Q: What chemical problem does this site on ribosomal RNA small subunit methyltransferase D, from Actinomycetota, pose for a nanobody?

A: It is largely loop, with aspartates lying among glycines, a proline and exposed backbone. A binder must cover the nonpolar patches while satisfying the polar groups it shields from water. No design here has been made or assayed; structures and outcomes alike are computed.

Q: These are the sequences, each numbered sequentially, without an antibody scheme.

Target: MRIVAGQWRGRRIVAPPGRDTRPTSDRVREALFSILGPLDGTAVLDLFAGSGALALEALSRGAARAVLVERAPAALKAIRANLEALGASAEVRARDVRAFVRDASAAGGPYDLVFLDPPYRDAAGLGPALELAPLLADSGRVVSETDRRAPLALPALEVTDERRYGDTMIRIHTLP

Starting nanobody: EVQLVESGGGLVQAGGSLRLSCVASGIDISNNAMAWYRQPPGNERDWVATIGRGYTRYADSVKGRFTVSRDNAKNTLYLQMNSLEPEDTATYYCWDMLRNIWGQGTLVTVSS

This is the structural model for those sequences.
């Protein structure tokens, strides 16, 4: 997979090995970031970071900082390899996402942009368990990526945009 | 609906100062992430400064010379530009992050 735009445009990034992860395609990332607009000066949180592709794209496009939350050893290795290869600086939190979100005072917010791309097997029951509103800046946006047949709803947030790309559903959630 | 209207542009000599305003209607900007961008003639839009809840950030090219601020009572975003250089010549836009909405722009021309 490749970074689509910004300072690292065209640079390759590695995905963790395994069959439980489905990387967002370059085409879907391009469409998503077009909807989001510029990211200069923003704080970004990548929950279930995987390879870090979404956070790295945001940093490439000018985000001021990124925090990547991931617990899988293979994914953490891929994130660190990608950060090193790009010369990128980001905070990597080797944590369970639910535990990270519950500990809001230690989460490093507020965030302007939160990515939520859970593995398929972790998606069931996840939405009600994630209290993301306390982590958001007032203009904060949560981007959820799920199977189109199982989209996420999040407590205290409303869906303000929804797009389908094949079997993938992307929602943008904001404070009411 | 949401509208962003920039003003305060004009012709200024190098080394001079100018303050741009962006009046917002249809939103309360007091904790909103807002930004200034500029588009030099014949070039892409470049980021200038961002103001959000409890923070400001600046592009390296303007750091120390420009200050972003806001007046919540007037629902207005400001960009104070000091020590202007000819390279600062551009159309300046304000931008609302939440809605990805741009103003119409105000032209700043810095002559040598």
């Amino acid at each position: 997979m490749r970074i689509v735009a910004g300072q690292w445009r065209g640079r390759r990034i590695v995905a963790p090995p395994g069959r439980d992860t489905r990387p967002t395609s370059d085409r879907v990332r391009e469409a998503l970031f077009s909807i989001l607009g510029p990211l200069d000066g923003t704080a970004v949180l990548d929950l279930f970071a995987g390879s870090g592709a979404l956070a790295l794209e945001a940093l490439s496009r000018g985000a001021a900082r990124a925090v990547l939350v991931e617990r899988a050893p293979a994914a953490l290795k891929a994130i660190r390899a990608n950060l090193e290869a790009l010369g990128a600086s980001a905070e990597v939190r080797a944590r369970d996402v639910r535990a990270f979100v519950r500990d809001a005072s230690a989460a490093g917010g507020p965030y302007d942009l939160v990515f939520l791309d859970p593995p398929y097997r972790d998606a069931a029951g996840l939405g009600p368990a994630l209290e993301l509103a306390p982590l958001l800046a007032d203009s904060g946006r949560v981007v959820s990526e799920t199977d189109r047949r199982a989209p996420l709803a999040l407590p205290a947030l409303e869906v303000t945009d929804e797009r389908r790309y094949g079997d993938t559903m992307i929602r943008i959630h904001t404070l009411p | 609906e949401v509208q962003l209207v920039e003003s305060g542009g004009g012709l200024v000599q190098a080394g001079g100062s100018l303050r741009l305003s962006c009046v917002a209607s249809g939103i309360d900007i007091s904790n909103n992430a807002m930004a200034w961008y500029r588009q030099p003639p014949g070039n892409e839009r470049d980021w200038v400064a961002t103001i959000g809840r409890g923070y400001t950030r600046y592009a390296d090219s303007v750091k120390g010379r420009f200050t972003v601020s806001r007046d919540n009572a007037k629902n207005t975003l400001y960009l104070q530009m000091n020590s202007l250089e000819p390279e600062d010549t551009a159309t300046y836009y304000c931008w609302d992050m939440l809605r990805n909405i741009w103003g119409q722009g105000t032209l700043v021309t810095v002559s040598s």

How do they meet?

A: The binder's framework residues Y37, W47 and W102, with W95 of CDR3, cover the target loop from G37 to G41. CDR1 and CDR2 reach target D112, D138 and S139, while CDR3 extends to T42, R141 and T174.

Q: Is predicted binding stronger or weaker with Y55S/M97L/L98Q?

A: Weaker. Originally, Y55 in CDR2 hydrogen-bonds to target D112, while in CDR3, M97 lies against target T42 and L98 against S139 and T174. Serine shortens the reach and glutamine makes a greasy position polar, but the variant cannot be placed reliably, so the cause is uncertain.

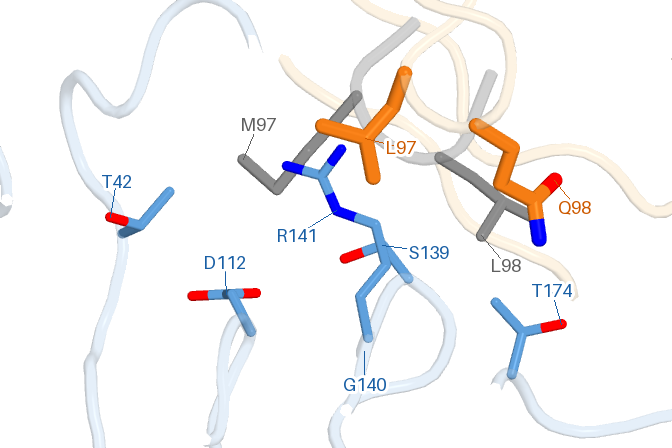
M97L and L98Q near target T42, S139, R141 and T174, with old side chains gray, new ones orange and target residues blue. Throughout, dashed lines are the polar contacts of just the one model drawn; the description keeps to bonds found in a majority of the models.

Q: What does N32S/T50I/Y55A do to the modelled strength of the complex?

A: It weakens it greatly. Binder N32 in CDR1 and T50 in CDR2 only graze target S139 and D40. Isoleucine and alanine remove two hydroxyls near aspartates, which might matter, though no dependable arrangement emerges to confirm it.

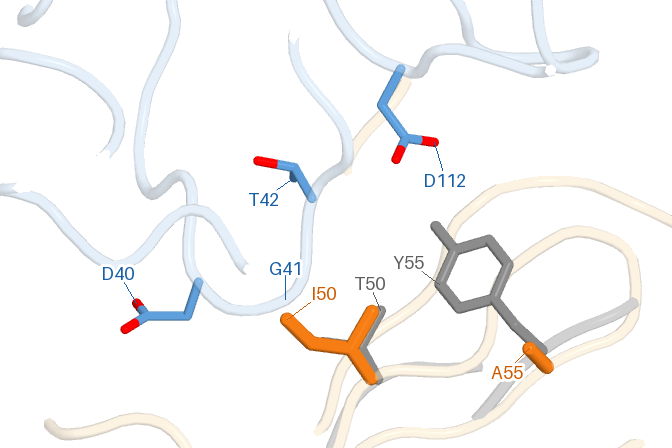
Y55A and T50I, overlaid on the earlier pose, with target D40, G41 and D112.

Q: Briefly, how is N32W/Y55E/N100G expected to change binding?

A: It erodes it severely. Glutamate brings negative charge where tyrosine bonds to target D112, tryptophan adds bulk beside S139, and glycine removes a CDR3 side chain that skims target S34 through P38. Any could hurt, and the new contacts are unresolved.

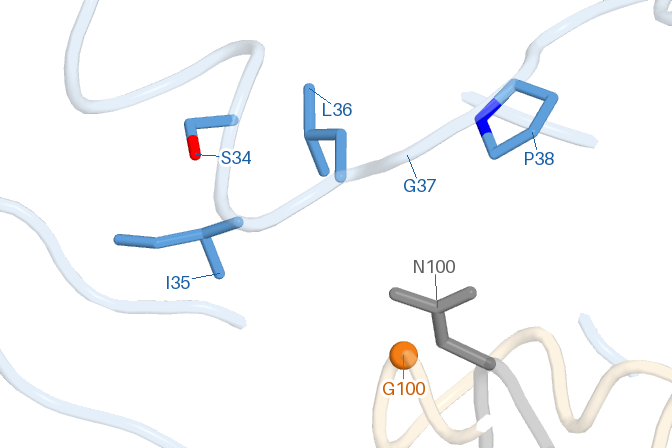
N100G beside target S34 through P38.

Q: Does A33L/M97F disrupt the predicted association?

A: No, it promotes it, and this becomes the best design so far. In CDR1, L33 keeps alanine's backbone hydrogen bond to target S139 and also reaches D112. F97 retains methionine's contact with target T42 and backbone bond to R141, while its ring presses against D112 and R141. Binder L98 now meets R141 too. The larger nonpolar side chains probably fill spare room, though their contributions cannot be separated.

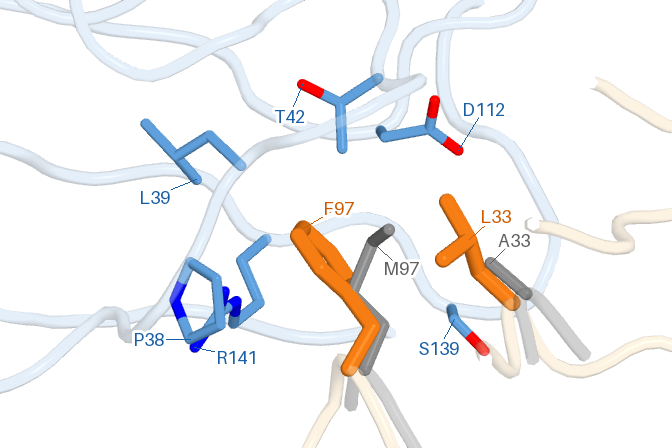
M97F and A33L among target T42, D112, S139 and R141.

Q: Building on that, which word fits the predicted binding of G52N/L98K, stronger or weaker?

A: Weaker. In CDR2, N52 makes a hydrogen bond to target D112 that glycine lacks, and binder Y55 gains one to the backbone of target G41. However, K98 keeps only leucine's contacts with S139 and T174, losing R141. Lysine may sit poorly beside that positively charged arginine.

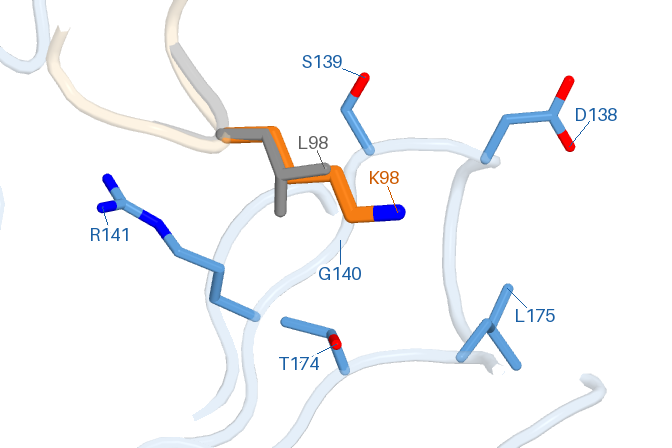
L98K near target S139, R141 and T174.

Q: What happens to the computed strength of the complex with N32F/R53K/R57W?

A: It falls. In the best design so far, N32 hydrogen-bonds to target S139 and R53 in CDR2 forms a salt bridge with D138. F32 merely brushes S139, and K53 has no lasting partner. W57, also in CDR2, covers target G41 and A64 as arginine does. Losing two polar links without a new contact plausibly explains the decline.

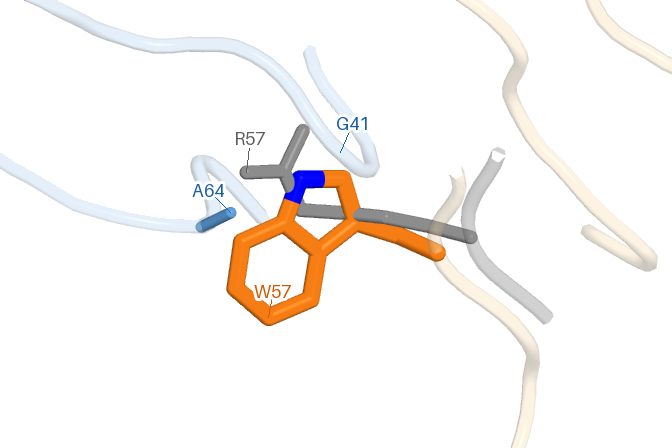
R57W next to target G41 and A64.

Q: How does R57I/F97K/N100I change predicted binding?

A: It erodes it sharply. Lysine puts positive charge where the F97 ring meets target R141. I100 cannot reproduce the hydrogen bond that asparagine now makes to the backbone of target I35, and I57 has less reach toward G41 and A64. These are only suspects, since the variant's placement is unclear.

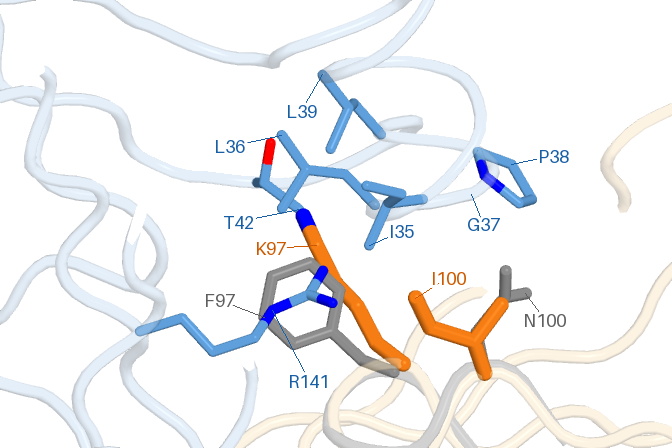
F97K and N100I, superimposed on the earlier pose, with target I35, T42 and R141.

Q: Is N31S/T50P expected to disrupt association?

A: Yes, severely. N31 in CDR1 rests against target D138, and T50 now hydrogen-bonds to the backbone of D40. Serine is shorter, while proline has no hydrogen-bond donor and could distort the binder's strand. No trustworthy model of the complex is available to distinguish these effects.

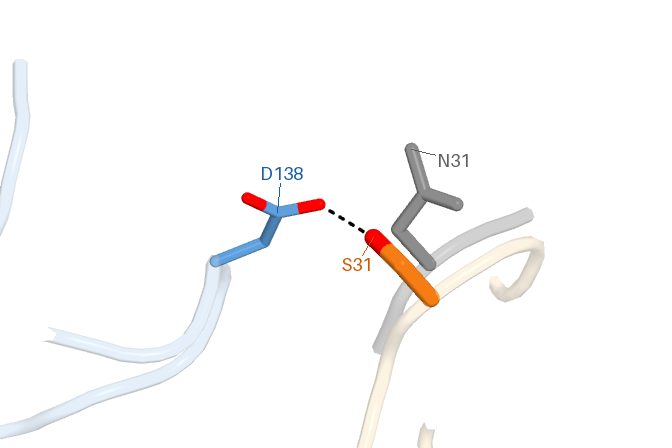
N31S beside target D138.

Q: For N32Y/R53K/F97G, is modelled binding stronger or weaker?

A: Much weaker. Y32 trades a hydrogen bond to target S139 for packing against D138 and S139, and K53 preserves the D138 salt bridge. G97 keeps its backbone bond to R141 but gives up all the ring's packing. Binder L98 also loses S139 and R141, and N100 loses its bond to I35. This suggests that the ring helps seat its CDR3 neighbours.

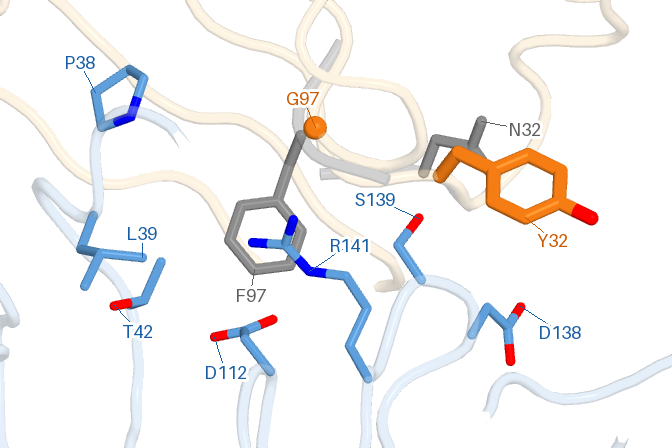
F97G and N32Y with target T42, D112, D138, S139 and R141.

Q: What does N31R/N32R/R53K do to the predicted strength of the complex?

A: It strengthens it, giving a new best design so far. R31 keeps the contact with target D138 and adds a salt bridge, while K53 relinquishes that role and only grazes D138. R32 loses the hydrogen bond to S139, but binder F97 gains contact there. Extra positive charge near the aspartate may help, although no single replacement can claim the gain.

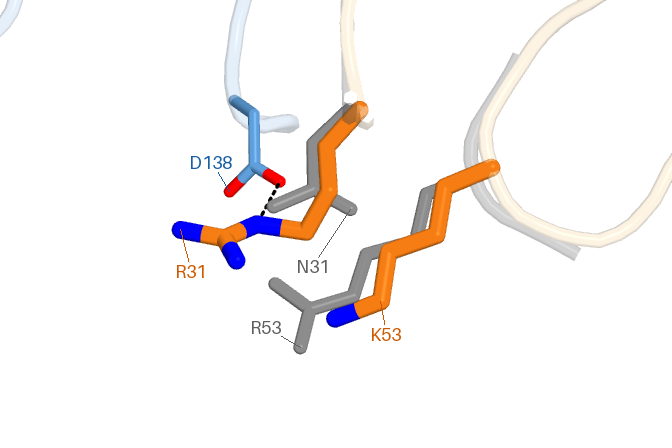
N31R and R53K around target D138.

Q: From there, how does L33I/N100T alter expected binding?

A: It erodes it greatly. I33 retains leucine's contacts with target D112 and S139, but T100 loses the bond to I35 and only skims I35, L36 and R141. Binder F97 exchanges target S139 for L39, while R32 gains S139 and T50 gains G41. Threonine may be too short to reach the backbone, but the contacts hardly explain so large a drop.

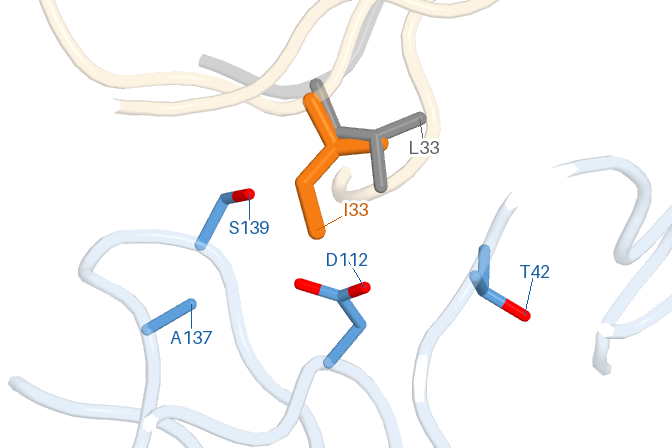
L33I with target T42, D112 and S139.

Q: Does F97L/L98H/N100D disrupt the modelled association?

A: Yes, badly. Leucine offers less surface than the ring spanning target T42, D112, S139 and R141. Histidine makes position 98 more polar, and aspartate lacks the side-chain donor that asparagine can offer I35. The binder has no well-defined position, so these explanations remain inferences.

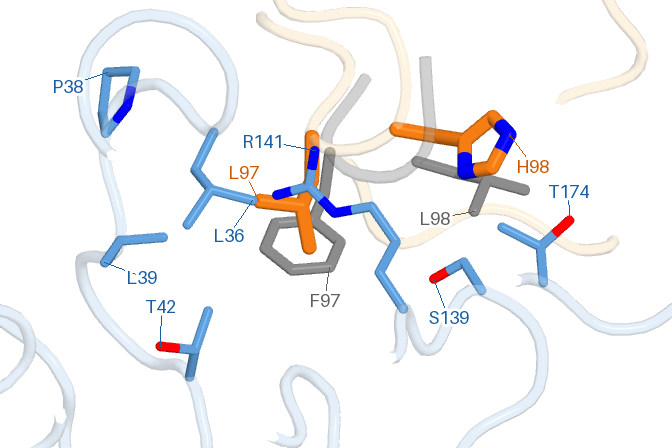
F97L and L98H near target T42, S139, R141 and T174.

Q: Is L33F/F97I/L98Q predicted to bind more strongly or more weakly?

A: Far more weakly. A ring at 33 may crowd target D112, branched isoleucine may not fill the space of F97, and glutamine may suit the patch at R141 and T174 less well than leucine. The new contacts cannot be established.

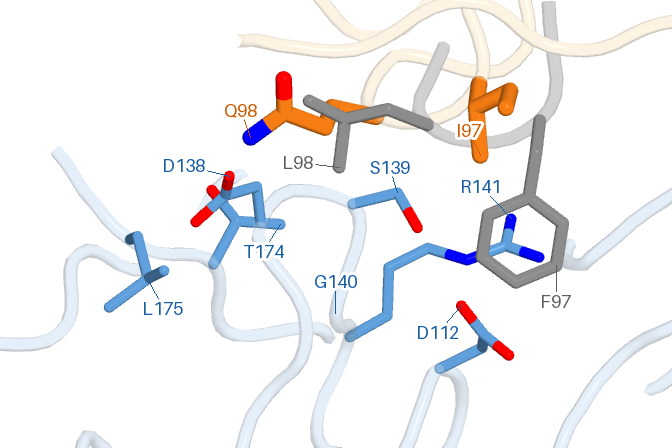
F97I and L98Q with target D112, S139, R141 and T174.

Q: What does F97S/N100E do to the complex's computed strength?

A: It weakens it markedly. Serine removes the ring's broad contact, and glutamate offers a negative charge in place of the amide that bonds to target I35. Both plausibly undermine the CDR3 grip, though the resulting geometry is uncertain.

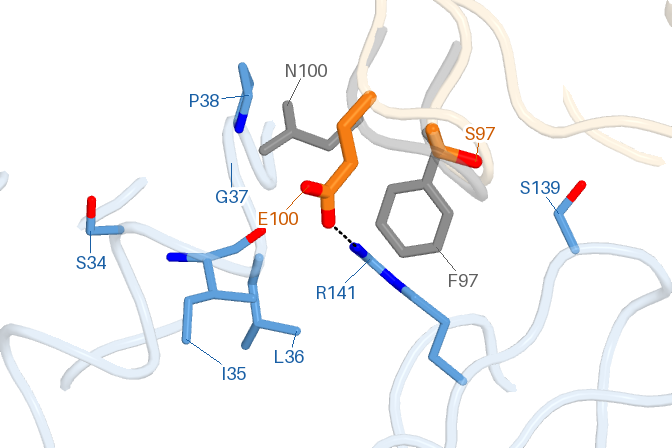
F97S and N100E near target I35, S139 and R141.

Q: Briefly, what is G52N/G54D/Y55P predicted to do to binding?

A: It boosts it, and all three replacements are kept. N52 adds a hydrogen bond to target D112, which Y55 by now only brushes. Neither D54 nor P55 holds a target contact, and binder T50 gains packing against G41. Proline might steady CDR2. G52N also appears in a weaker variant, alongside L98K, so its benefit may depend on its companions.

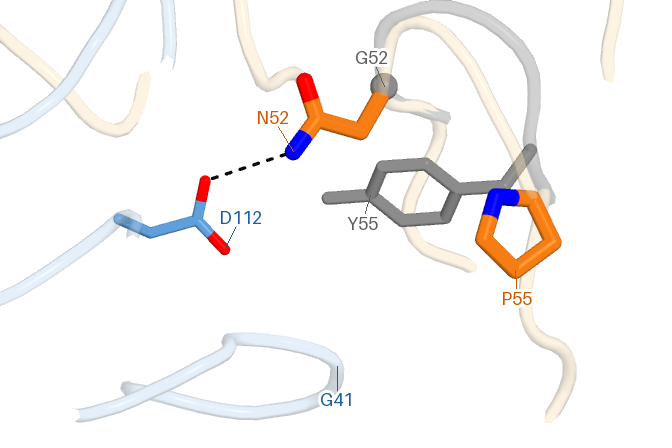
G52N and Y55P beside target G41 and D112.

Q: Which design is best overall?

A: That last variant, carrying N31R/N32R/A33L/G52N/R53K/G54D/Y55P/M97F. Its predicted binding is far better than the starting design's, and its interface is modelled with confidence.

Final nanobody: EVQLVESGGGLVQAGGSLRLSCVASGIDISRRLMAWYRQPPGNERDWVATINKDPTRYADSVKGRFTVSRDNAKNTLYLQMNSLEPEDTATYYCWDFLRNIWGQGTLVTVSS

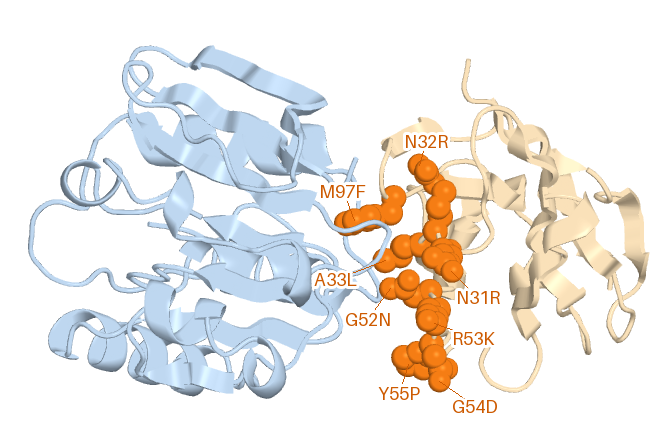
The final complex, with the target pale blue, the binder pale orange and side chains that differ from the start as orange spheres.

Q: What does this target want from a binder?

A: The predictions favor a nonpolar core: F97 across target T42, D112, S139 and R141, supported by L33 and L98. Binder Y37, W47, W95 and W102, never varied, supply aromatic cover for target P38 and D40, while R57 lies over G41 and A64.

Around that core, they favor neutral hydrogen-bonding side chains: N100 to the backbone of target I35, T50 to that of D40, and N52 to D112. They also favor arginine at 31 beside target D138, although the final model shows packing there without the salt bridge. Tyrosine at 55 is dispensable in the final loop.

They discourage smaller or charged residues at 97, polar ones at 98, proline at 50 and replacing N100. Every variant changes several positions, so this advice rests on combinations.